Researcher: The target is an FeS cluster biogenesis domain-containing protein: MIADNIIIMMCITDEATGIIQEMQKEMTPDLYLTLFSGGVGCGAPVIKLEMKPALEDDIIENISGFEIRIRPAIMKFLPDAEILVEDTFWGKKLKVKTVYGCR

The starting nanobody is: DVQLVESGGGLVQPGGSLRLSCAASESSIRFKAIAWYRQGPGEQRELVAVIGFLGDIKYADSVKGRFTISRDNAKNMVYLLMSNLRPEDTAVYYCNREGEDPWGQGTQVTVSS

Predicted structure:
């Protein structure tokens, strides 16, 4: 049902796919790959993808072959978002780039 | 909320070795970069070593070849193996998650004859 299976038009770069695969090799039975708000920037949530404990109202989607949990409050910001890799001082990290907020 | 505890410091002679430990209370630590810092008497805190989420490692020039950072994700531990210690390595050593608050109390390393 379309209402129960919100179609998420997101893409994941090849480099980000590799990092997600490495994250999922770890045995972390209580942590799940999750899209959530890491704060607010430029009038929109700063969306992040990290391993987090499940919440009961999480929405579960398959995105590019990965099972990803989504906090409901950010669902409306996900269309056309891209999951990519950012080089930071702390090393390579996943970044979620949306069509909203700061780039 | 302090989630990282430093231990393993002590008094050691020049040329000696110590292994510092950084203990975490939960497995989420394995998905973050962990860094060791040190602060000598009257000095600013300085970065010593970083181990990234994917295992990529950086060292300060002053410790390259003498210090080794590693992590054991099964035990939620990060280590700093310090070899060929020198008096200038005397400091309080801290482990920290990507520079974020809070900071632990640290563990004292004293290199003296």
């Amino acid at each position: 049902m379309i209402a129960d299976n919100i179609i998420i038009m997101m893409c994941i770069t090849d480099e980000a796919t590799g990092i997600i695969q490495e994250m999922q090799k770890e045995m972390t039975p209580d942590l799940y790959l999750t899209l959530f708000s890491g704060g607010v920037g430029c009038g929109a949530p700063v969306i992040k993808l990290e391993m987090k404990p499940a919440l009961e109202d999480d929405i579960i989607e398959n995105i590019s072959g990965f099972e990803i949990r989504i906090r409901p409050a950010i669902m409306k910001f996900l269309p056309d978002a891209e999951i990519l890799v950012e080089d930071t001082f702390w090393g390579k990290k996943l970044k979620v780039k949306t069509v909203y907020g700061c780039r | 909320d302090v989630q990282l505890v430093e231990s393993g410091g002590g008094l050691v002679q020049p040329g000696g070795s110590l292994r510092l430990s950084c203990a975490a209370s939960e497995s989420s630590i394995r998905f973050k970069a962990i860094a060791w810092y040190r602060q000598g008497p009257g000095e600013q805190r300085e970065l010593v070593a970083v181990i990234g989420f994917l295992g990529d490692i950086k060292y300060a020039d002053s410790v390259k070849g003498r210090f080794t950072i590693s992590r054991d994700n099964a035990k939620n531990m990060v280590y700093l193996l310090m070899s060929n210690l020198r008096p200038e390595d005397t400091a309080v050593y801290y482990c920290n998650r990507e520079g974020e608050d809070p900071w632990g109390q640290g563990t004292q390393v004293t290199v003296s004859s």

Modeller: All structures and binding effects here are computed estimates that only experiments could confirm.

Researcher: Numbering each chain sequentially, what do the binder swaps L54G and D56E in CDR2 do?

Modeller: They score far below the starting design, which remains the incumbent, our best so far. Binder L54 rests against target helix residues I19 and E22, while D56 only grazes the target. The variant has no reliable placement. Removing leucine's hydrophobic bulk is a plausible cause, but D56E could contribute.

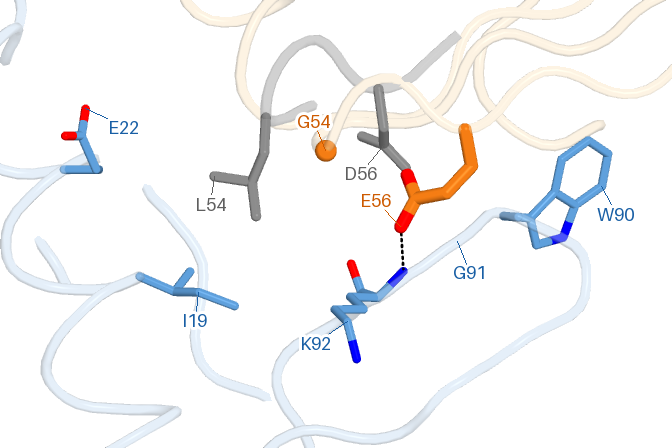
L54G and D56E near target I19, E22 and W90, with old side chains gray, new ones orange and target residues blue. Throughout, dashed lines are the polar contacts of just the one model drawn; a bond that most other predictions lack is treated as absent in the text.

Researcher: What about F31H in CDR1?

Modeller: It scores below the incumbent. Binder F31 nestles among target M23, E26, T28, L31 and M51, and with histidine the binding arrangement becomes uncertain. A smaller, more polar ring probably suits those methionine and leucine side chains less well.

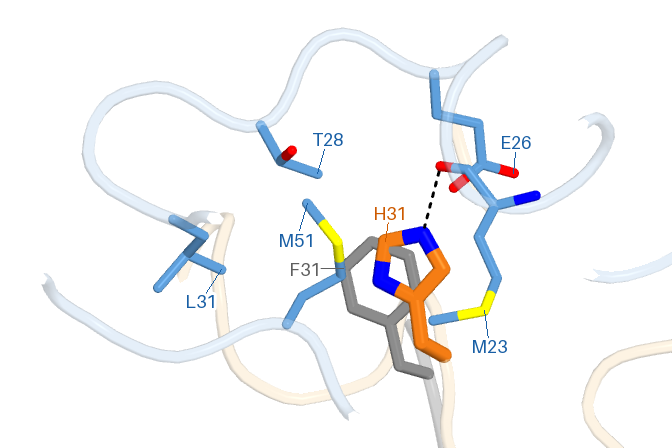
F31H amid target M23, E26, T28, L31 and M51.

Researcher: And E98W with G99L in CDR3?

Modeller: That step falls far below the incumbent. Binder E98 lies against target W90 and forms a salt bridge with K93, while binder G99 just brushes W90. The new complex cannot be placed confidently. Losing the charge pair, adding bulk, or both could be responsible.

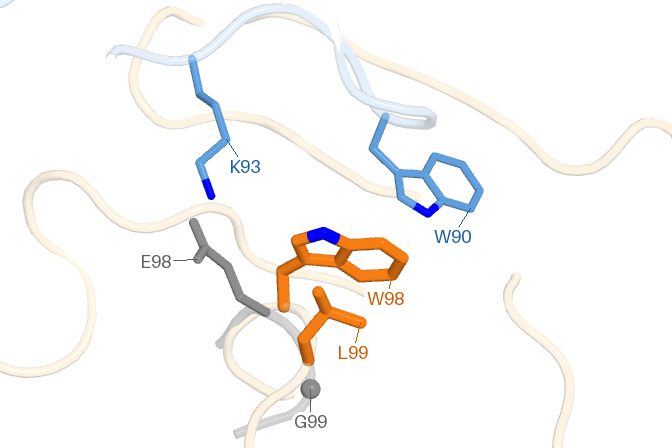
E98W and G99L beside target W90 and K93.

Researcher: How do I29Y in CDR1 and I57L in CDR2 fare?

Modeller: They score above the incumbent, and both carry forward. Neither position steadily touches the target, before or after. Elsewhere, binder F53 gains contact with target E22, and binder K58 trades its hydrogen bond to target F89's backbone for packing against that residue. The benefit may be indirect; the contacts don't settle it.

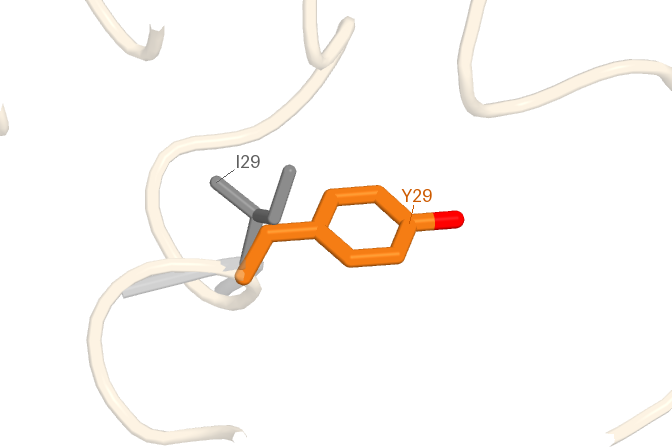
I29Y, with no target residue close enough to draw.

Researcher: Suppose F31H comes with K58L in CDR2?

Modeller: The pair lands far below the new incumbent. It alters both the ring beside target M23 and M51 and the lysine against target F89, leaving no dependable pose. Histidine was already unfavorable alone, but the background has changed, so the share due to K58L is unclear.

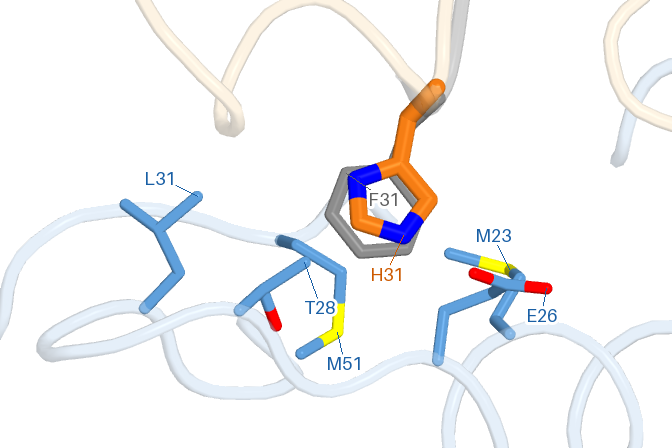
F31H surrounded by target M23, E26, T28, L31 and M51.

Researcher: What does F53Y do in CDR2?

Modeller: It scores below the incumbent. The ring keeps target M23 but exchanges E22 for I19. Binder N73 gains target E26, while binder V50 and L54 lose target F89 and E22, respectively. Accommodating even one extra hydroxyl may shift the surrounding fit.

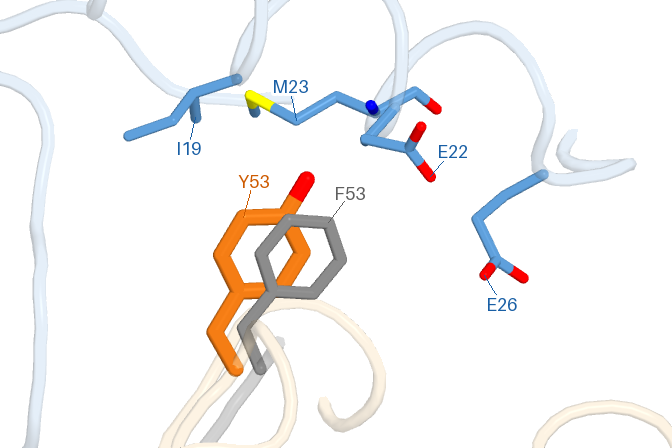
F53Y alongside target I19, E22, M23 and E26.

Researcher: And S28E in CDR1?

Modeller: It comes out about level, so the incumbent stays. Glutamate leans on target L31, which serine hardly reaches. An added contact need not improve predicted binding, perhaps especially when a charged residue meets a hydrophobic one.

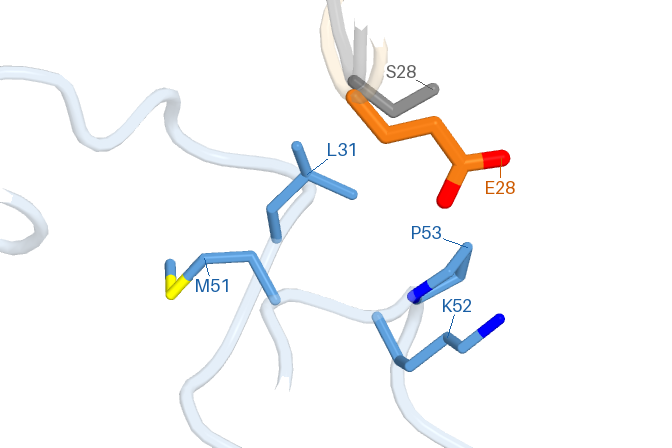
S28E near target L31, M51, K52 and P53.

Researcher: What happens with F31K and K58Y?

Modeller: They score far below the incumbent. The old contacts, binder F31 with the target's methionines and binder K58 with target F89, give way to an uncertain arrangement. Putting a charge into a largely hydrophobic patch is probably costly, though this step cannot separate the swaps.

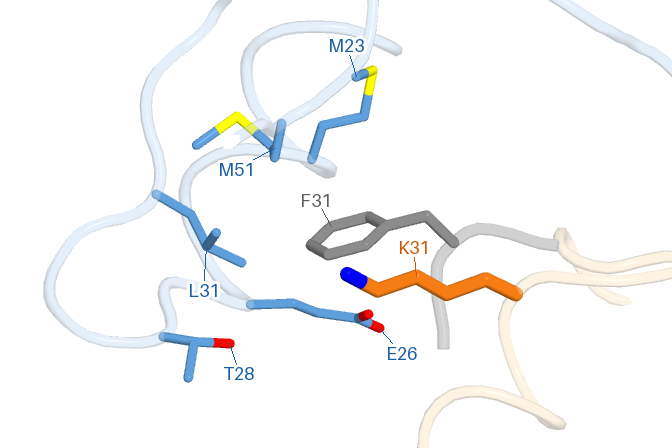
F31K among target M23, E26, T28, L31 and M51.

Researcher: How about R30Q in CDR1 with V50K in CDR2?

Modeller: The result is far below the incumbent. Binder R30 touches target T28 and forms a salt bridge with E26; glutamine holds neither. Binder K50 keeps valine's contacts with target F89 and W90 and adds a hydrogen bond to F89's backbone. However, binder L47 and K58 lose F89, and binder K32 loses its salt bridge to target E50. The losses apparently outweigh the new bond.

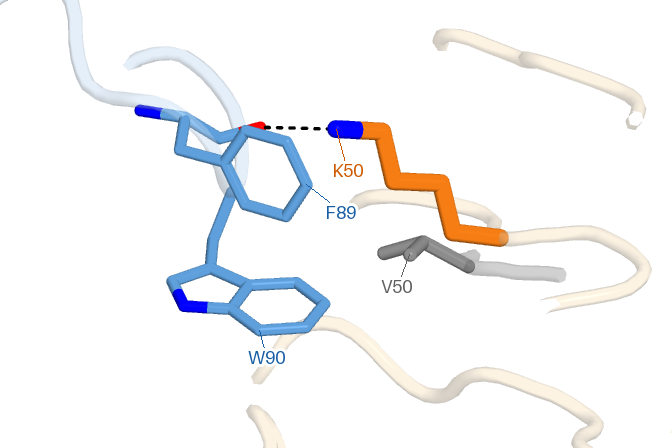
V50K next to target F89 and W90.

Researcher: And F31S with A33W, both in CDR1?

Modeller: Far below the incumbent as well, with no trustworthy placement. Serine removes the ring facing target M23 and M51, while tryptophan replaces a tiny side chain already touching target W90. A gap at one site and crowding at the other are both plausible.

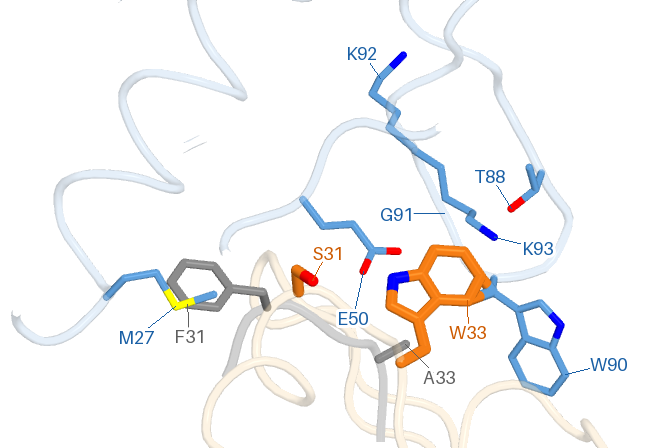
F31S and A33W with target M27, E50, W90 and K93.

Researcher: What comes of D56Y in CDR2?

Modeller: This swap scores above the incumbent and is kept. Aspartate only skims target G91 and K92, whereas tyrosine lies along target F89, W90 and G91 and hydrogen-bonds to F89's backbone. An aromatic side chain seems to suit this aromatic loop, even though binder V50 loses contact with target F89.

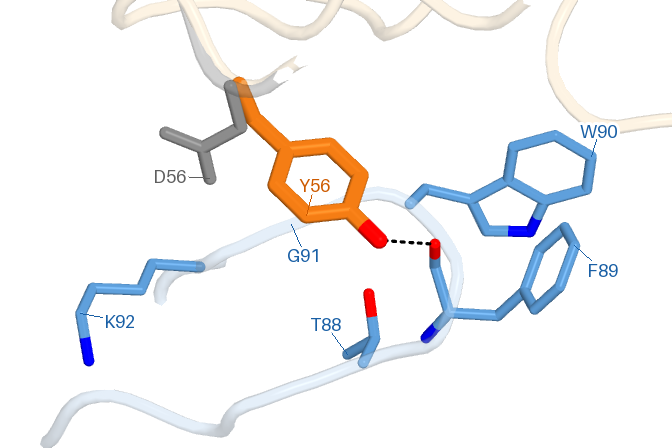
D56Y beside target T88, F89, W90, G91 and K92.

Researcher: What if G52T in CDR2 comes with Y56D, restoring the aspartate?

Modeller: Together they score above the incumbent and replace it. Binder position 56 gives up its contacts, but T52 presses against target W90 and G91, where glycine scarcely reached W90. Binder A35 also gains W90, and binder F31 gains target L31. Only T52 distinguishes this design from the incumbent before D56Y, so threonine appears to supply the benefit, probably by filling space beside the loop.

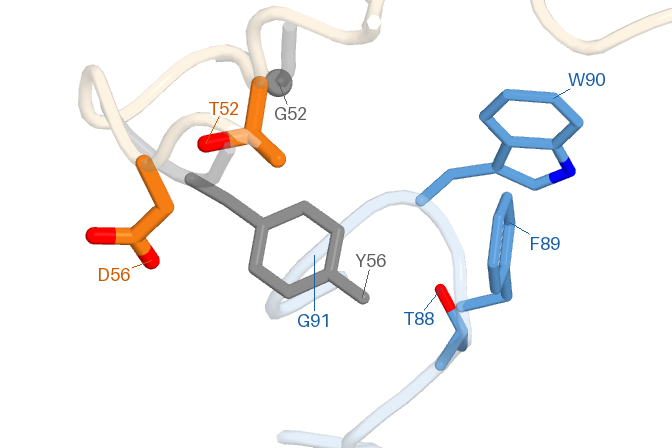
G52T and Y56D near target T88, F89, W90 and G91.

Researcher: How do S28T in CDR1 and T52G and G55N in CDR2 compare?

Modeller: They drop below the incumbent. Binder T28 picks up target L31, and position 55 still makes no lasting contact. Binder G52 surrenders most of threonine's hold on target W90 and G91, and binder S27, A35 and L54 lose contacts too. That fits a useful role for T52 without isolating it.

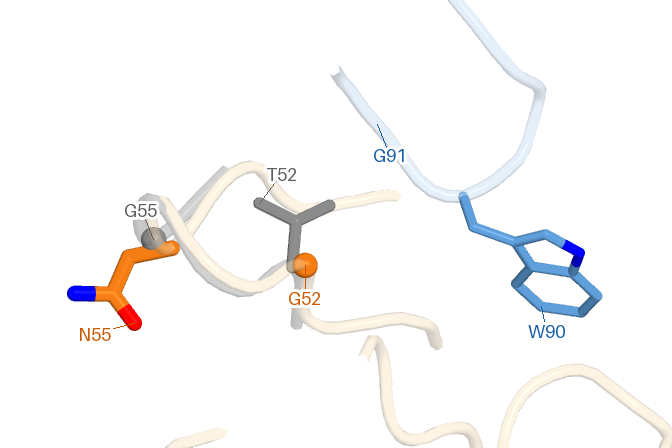
T52G and G55N with target W90 and G91.

Researcher: And G55R with E100K in CDR3?

Modeller: They roughly tie with the incumbent and are not kept. Unlike glycine, binder R55 reaches target E26, forming a salt bridge, but binder R30 loses its own bridge to E26. One charge pair may simply replace another. Binder position 100 has no steady partner either way.

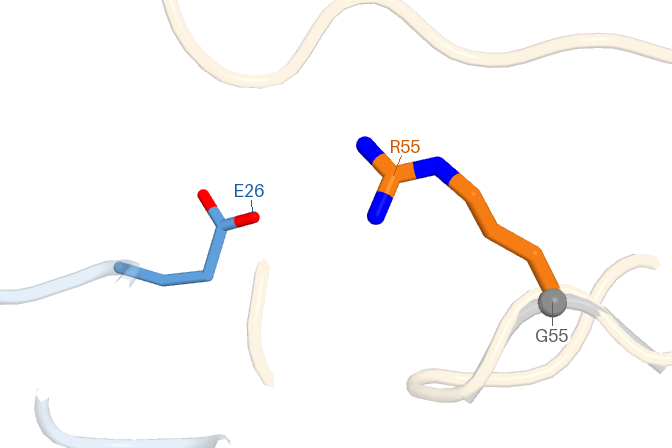
G55R and target E26.

Researcher: What about E100K alone?

Modeller: It scores about the same, leaving the incumbent in place. Neither glutamate nor lysine consistently meets the target, which may be why the charge reversal is tolerated. Binder N73 loses contact with target E26 at no evident cost.

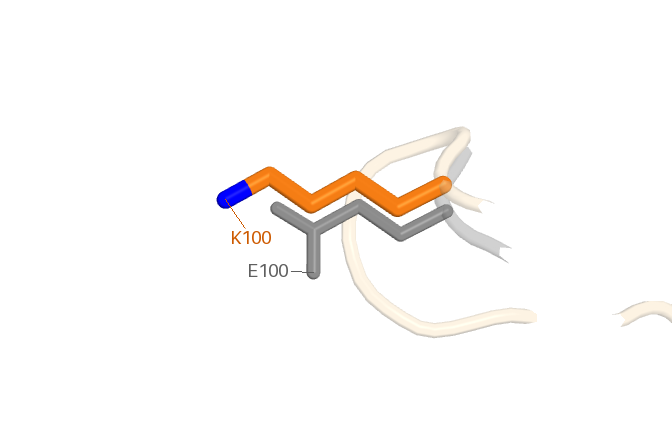
E100K, with no target residue near enough to show.

Researcher: What do K32Y and I34M in CDR1 do together with G55R?

Modeller: They score above the incumbent, and all three carry forward. Binder K32 has a salt bridge with target E50 but sits near the positive target K93. Tyrosine rests against E50 and hydrogen-bonds to it without that repulsion. Binder position 34 stays off the interface, and R55 only grazes target E26. Binder R30 loses its salt bridge, and A35 loses target W90. K32Y offers the clearest explanation, but no step tests it alone.

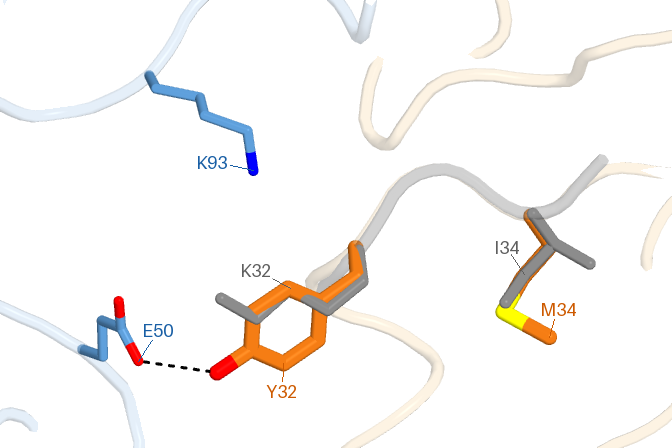
K32Y and I34M with target E50 and K93.

Researcher: Which design is best overall?

Modeller: The one carrying I29Y, K32Y, I34M, G52T, G55R and I57L. It scores far above the start and has a confidently predicted interface. Its sequence is: DVQLVESGGGLVQPGGSLRLSCAASESSYRFYAMAWYRQGPGEQRELVAVITFLRDLKYADSVKGRFTISRDNAKNMVYLLMSNLRPEDTAVYYCNREGEDPWGQGTQVTVSS

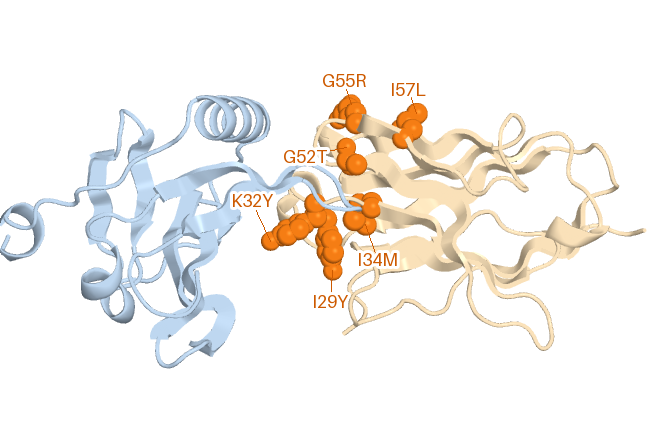
The final complex, with the target pale blue, the binder pale orange and side chains that differ from the start as orange spheres.

Researcher: What does this target want from a binder?

Modeller: The predictions favor hydrophobic side chains against the target's helix: binder F31 by target M23, also reaching L31 and M51, and binder F53 and L54 by target E22. The target's F89, W90 and G91 loop is best met by compact binder residues A33, V50 and T52, flanked by L47 and K58. Binder Y56 also helps there with G52, but is untested alongside T52.

Among polar contacts, the favored design pairs binder E98 with target K93, binder R30 and N73 with target E26, and the uncharged binder Y32 with target E50.

The predictions argue against polar or charged replacements for binder F31 and an added hydroxyl on F53. Less certainly, since these swaps came in pairs, they disfavor stripping L54, replacing R30 or K58, putting lysine at 50, and adding bulk at 33, 98 or 99.